# Reading the interface of a minibinder against YihA/YsxC

The target was the ribosome biogenesis GTP-binding protein YihA/YsxC from Bacillota.

Target sequence: MKVITSALEAMAVDPAQYPKEELPEIAFAGRSNVGKSTLINTFCQRKKLAYTSSTPGKTRTVNFYGVEAEWADTRHRFRLVDLPGYGYAKVARHAQDDWAKSINTYLEERKGLLEVILLCDLRHAPTAQDVQMMEWIRAQGYRGLVIATKADKLPTTKVLAQRNAMAKALAVSKEDVYPYAGSVATKSFGIEEIRALFCTLLS

Starting minibinder: SKDEITKKVIRKEIRKALKKVKDPKKLKKLKRVYRNSKTSNANNAYNQFRSFLKYNIGEKKAKAFEKLIDKVKKELEKQ

All structures and binding outcomes here were computed, not measured.

## The binder's loop and the helices on either side

The first design changed N to T at position 41, and honestly, the prediction looked like a wash. In the loop between binder helices 2 and 3, N41 had hydrogen-bonded to target S173, which threonine only grazed. That bond seemed to be worth little, and the starting sequence remained the baseline.

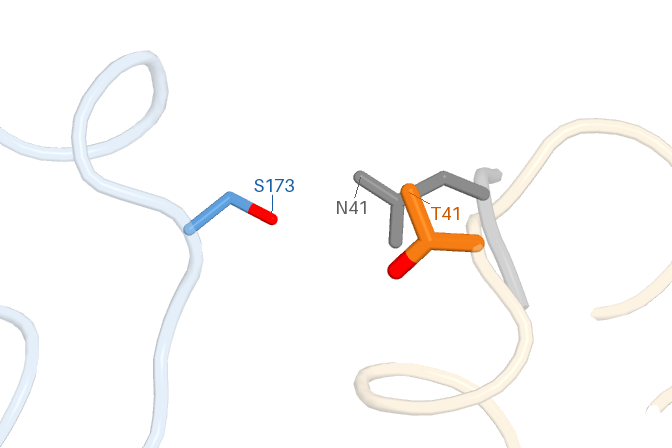
N to T at position 41 near target S173, with the old side chain gray, the new one orange and target residues blue. These views use one predicted model apiece and draw its polar contacts as dashes; the description keeps to bonds found in a majority of the models.

Changing R to Y at position 32 was predicted to give a far looser binder. From helix 2, R32 had hydrogen-bonded to the backbone of target Q140 and rested against G141 and Y142. The tyrosine version could not be placed reliably on the target, so I could only guess that a rigid ring was a poor substitute for arginine's reach and hydrogen-bond donors.

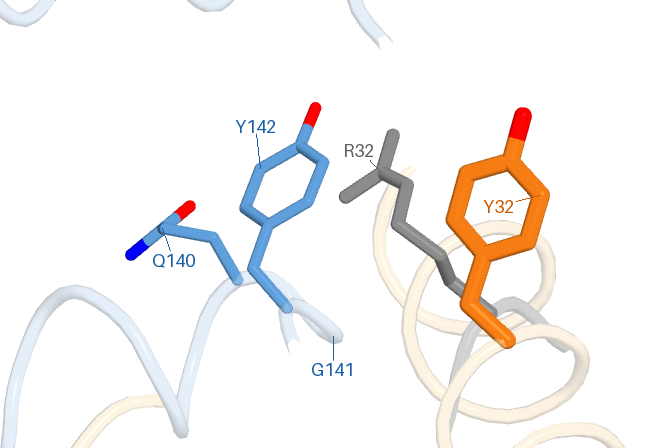
R to Y at position 32, with target Q140, G141 and Y142.

The edit of N to D at position 56, in helix 3, was classed as strongly affinity-reducing in the prediction. N56 had hydrogen-bonded to the backbone of target A139, whereas aspartate hardly made contact. An amide can donate a hydrogen bond to a backbone carbonyl and a carboxylate cannot, which probably explained the loss.

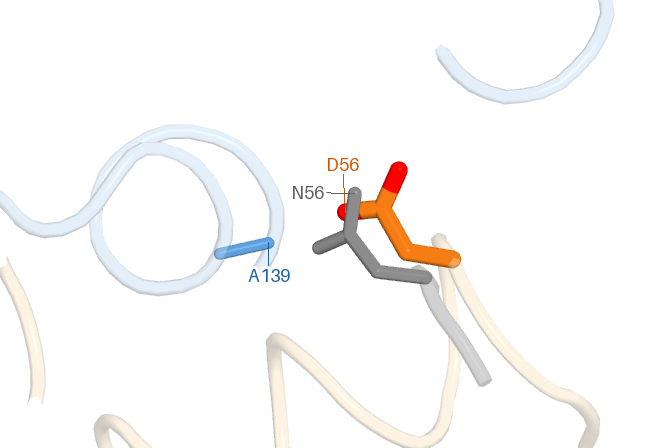
N to D at position 56, with target A139.

## Helix 3 against the target's R138 region

Swapping Q to E at position 48 looked like a step backward for predicted binding. Both side chains lay against target R138, but only glutamine hydrogen-bonded to the backbone of target G141 and Y142. Again, an acid had apparently removed a useful donor.

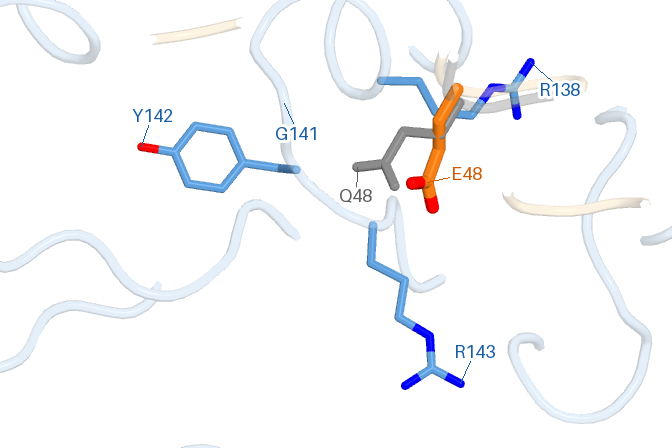
Q to E at position 48, with target R138, G141, Y142 and R143.

Going from S to E at position 51 was expected to loosen binding relative to the baseline. Serine had sat against target E135, R138 and A139, hydrogen-bonding to R138. Glutamate kept those neighbors and formed a salt bridge with R138, but also brought negative charge close to E135. Repulsion, the longer side chain or both may have outweighed the bridge.

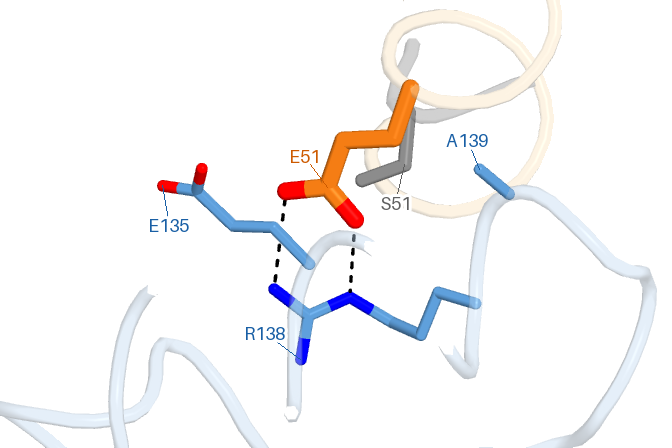
S to E at position 51, with target E135, R138 and A139.

For Q to M at position 48, the computed verdict was affinity-enhancing. Methionine gave up glutamine's backbone hydrogen bonds and settled against target Y142 and R143. Nearby, binder N44 gained contact with R143 and lost a hydrogen bond to target S173. A flexible, nonpolar side chain plausibly suited the tyrosine ring and the hydrocarbon stretch of the arginine. This design became the baseline.

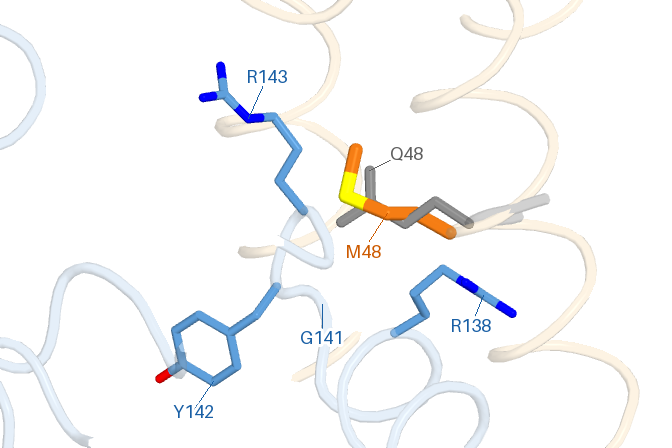
Q to M at position 48, with target R138, G141, Y142 and R143.

## The flanks at target E108 and A171

Changing K to S at position 25 made no real difference to the prediction. This helix 2 residue traded a salt bridge with target E108 for a hydrogen bond, while binder N44 regained its bond to target S173 and lost contact with R143. A positive charge seemed unnecessary here, but the baseline kept its lysine.

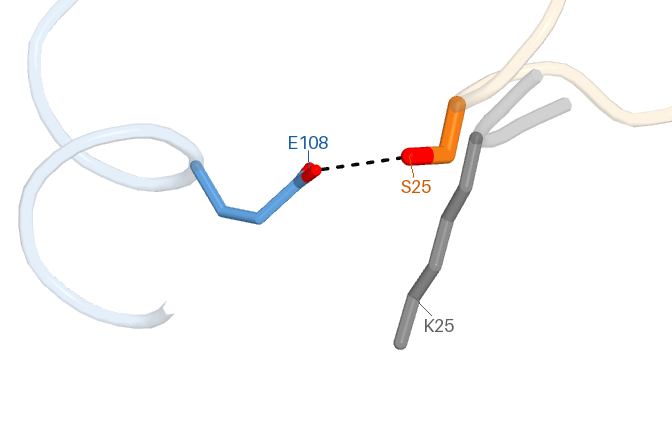
K to S at position 25, with target E108.

The edit of N to H at position 47 gave a tighter binder in the model. Histidine stayed against target R138 but dropped asparagine's hydrogen bond to the backbone of target A171, and binder N43 bonded to that backbone instead. The flat ring may have been a better partner for arginine, though the contacts did not settle this. H47 joined M48 in the baseline.

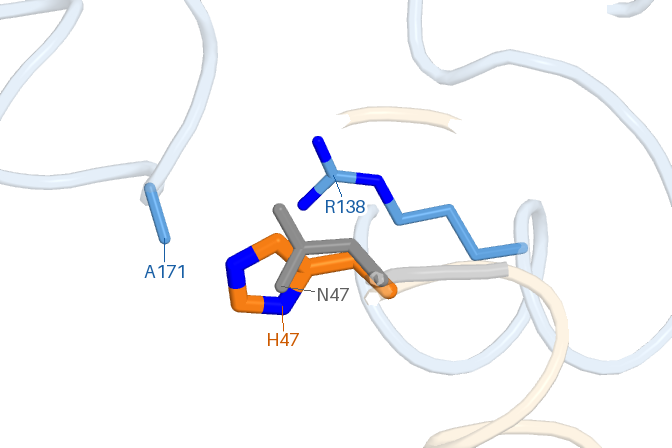
N to H at position 47, with target R138 and A171.

## Along the target loops at G141 and D176

The design with N to F at position 36 came out as affinity-reducing in the calculation. In helix 2, N36 had hydrogen-bonded to the backbone of target G141. Phenylalanine instead leaned on target G141 and R143, and binder M48 also picked up G141. The added packing apparently did not repay the lost bond or the cost of fitting a larger group.

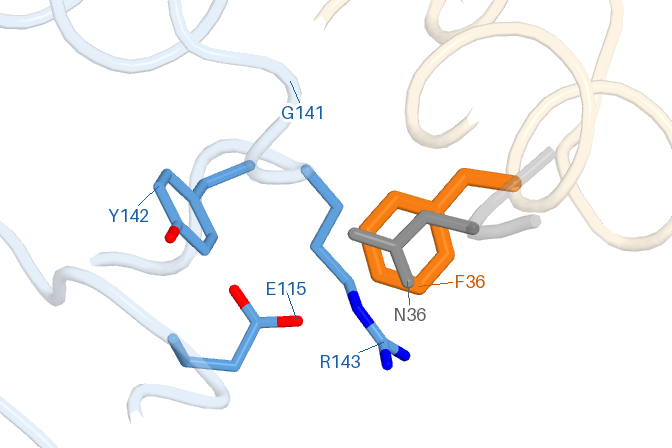
N to F at position 36, with target E115, G141, Y142 and R143.

Frankly, N to R at position 36 looked like a big step backward in predicted binding. Arginine still bonded to the backbone of target G141 and added contact with Y142, but the binder sat differently on the target. Together with the phenylalanine result, that suggested limited room at this position.

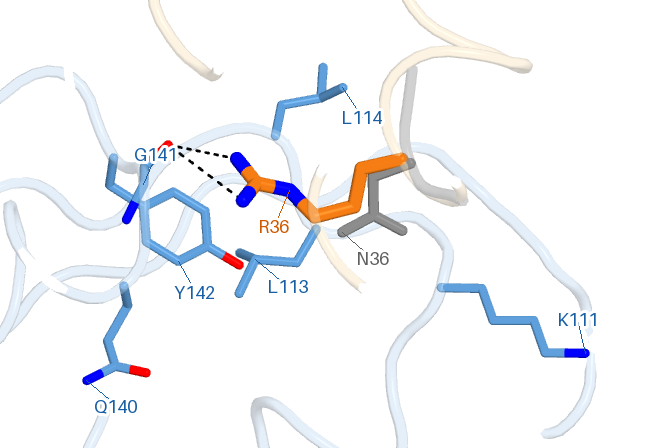
N to R at position 36, with the old binder laid onto the new pose and target K111, L113, L114, Q140, G141 and Y142 drawn.

Switching N to K at position 44 was predicted to weaken binding. In helix 3, asparagine's hydrogen bond to target D176 became a salt bridge, and lysine also lay against target R143. Binder N36 gained a hydrogen bond to R143, while binder N43 lost its bond to target A171. Putting lysine beside another positive residue may have offset the bridge.

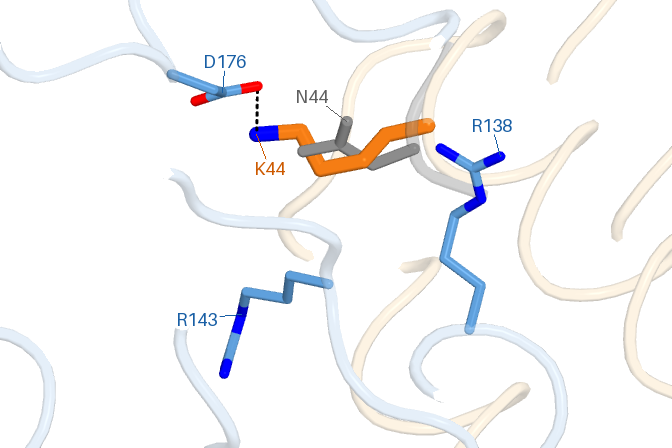
N to K at position 44, with target R138, R143 and D176.

For N to T at position 44, the predicted class was affinity-neutral. Threonine exchanged the hydrogen bond to target D176 for packing against R143, and binder N36 again bonded to R143. It seemed an even trade, and the baseline stayed as it was.

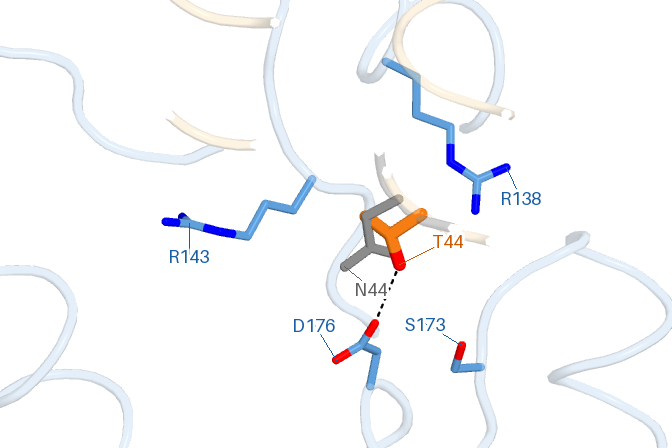
N to T at position 44, with target R138, R143, S173 and D176.

## The target helix around E135 and the loop that follows

Changing Y to R at position 55 looked like a setback in the model. From helix 3, Y55 had covered target E135, W136 and A139 and hydrogen-bonded to E135. Arginine kept W136 and A139 but lost E135 despite its complementary charge, while binder M48 gained contact with target G141. The ring probably supplied a shape and a well-placed hydroxyl that charge could not replace.

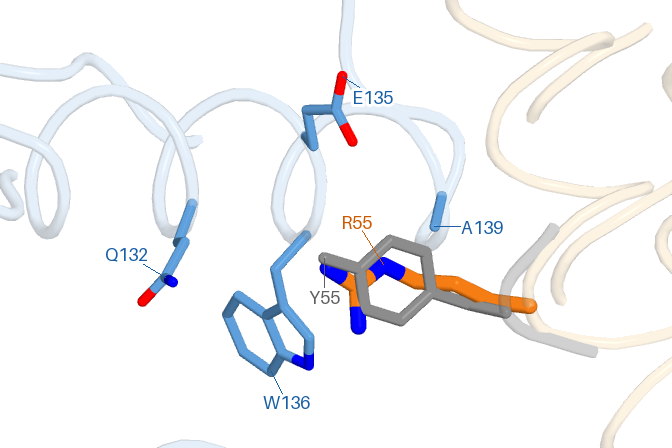
Y to R at position 55, with target Q132, E135, W136 and A139.

The edit of S to W at position 40 was computed to make the binder far looser. This loop serine had only brushed target R143. Tryptophan pressed against target Y142 and R143, while binder M48 lost both and touched G141 instead. The bulky ring seemed to have displaced methionine from a more valuable contact.

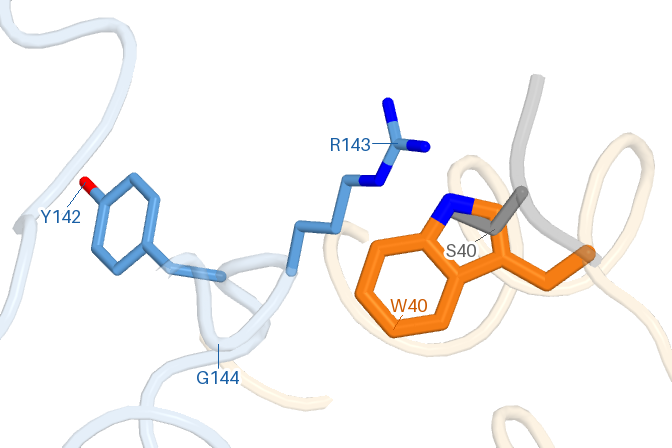
S to W at position 40, with target Y142, R143 and G144.

The prediction classed M to S at position 48 as sharply affinity-reducing. In this baseline, methionine had spanned target R138, Y142 and R143, whereas serine scarcely reached R138. Binder N43 also lost its bond to target A171. Serine offered neither methionine's packing nor glutamine's hydrogen bonds, presumably because it was too short.

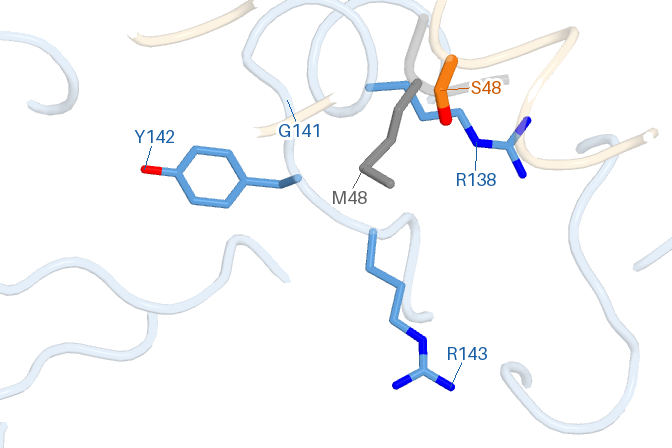
M to S at position 48, with target R138, G141, Y142 and R143.

Honestly, F to E at position 52 looked like a major loss for predicted binding. F52 had made only glancing contact with target A139, and no dependable binding arrangement emerged with glutamate. The contacts did not explain so large a drop. Perhaps the phenylalanine supported the binder's own fold and held helix 3 in place.

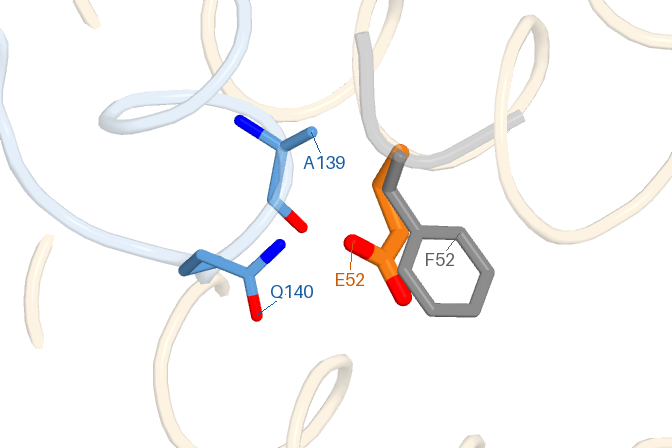
F to E at position 52, with target A139 and Q140.

The next design combined K to S at position 8, N to T at position 44, S to D at position 51 and E to K at position 75. It was predicted to bind more tightly than the baseline, and all four edits were kept. Positions 8 and 75, in helices 1 and 4, had no consistent target contact before or after. T44 again traded target D176 for R143, and binder N43 lost its bond to target A171.

Binder D51 kept serine's contacts with target R138 and A139, formed a salt bridge with R138 and touched the like-charged E135. Glutamate had made the same contacts in an earlier baseline and fared worse, so the shorter acid may have fitted better. However, D51 was never tested alone, and no single edit could take the credit.

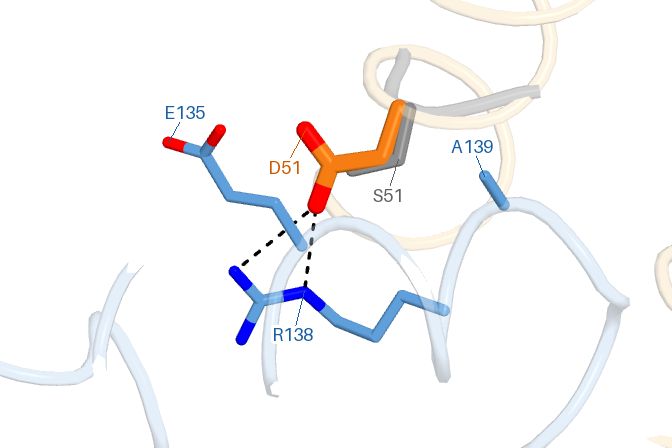
S to D at position 51, with target E135, R138 and A139.

## The interface as a whole

That combined design was the best overall, with far better predicted binding than the start. It carried S8, T44, H47, M48, D51 and K75.

Final sequence: SKDEITKSVIRKEIRKALKKVKDPKKLKKLKRVYRNSKTSNANTAYHMFRDFLKYNIGEKKAKAFEKLIDKVKKKLEKQ

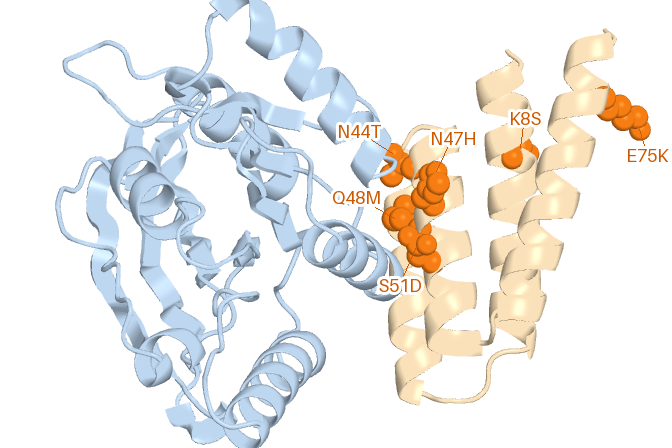
The final complex, with the target pale blue, the binder pale orange and side chains that differ from the start as orange spheres.

The predictions favored a binder whose helices 2 and 3 gripped the target from E135 to R143. For packing, they preferred a long nonpolar methionine at binder position 48, histidine at 47 against target R138, and tyrosine at 55 over target E135 and A139. For the target backbone from A139 to G141, they favored the hydrogen-bond donors R32, N36 and N56. Phenylalanine at 52 was worth keeping despite its slight contact, and position 51 did best with a short side chain, with aspartate supported only in combination. Positions 25, 41 and 44 tolerated small polar replacements.

The edits to avoid, by these predictions, were acids at 48, 52 or 56, glutamate at 51, serine at 48, tyrosine at 32, lysine at 44, arginine at 55, and bulky residues at 36 or 40. A new salt bridge or added packing did not reliably improve modelled binding, especially when it disturbed the backbone hydrogen bonds or the seat of M48.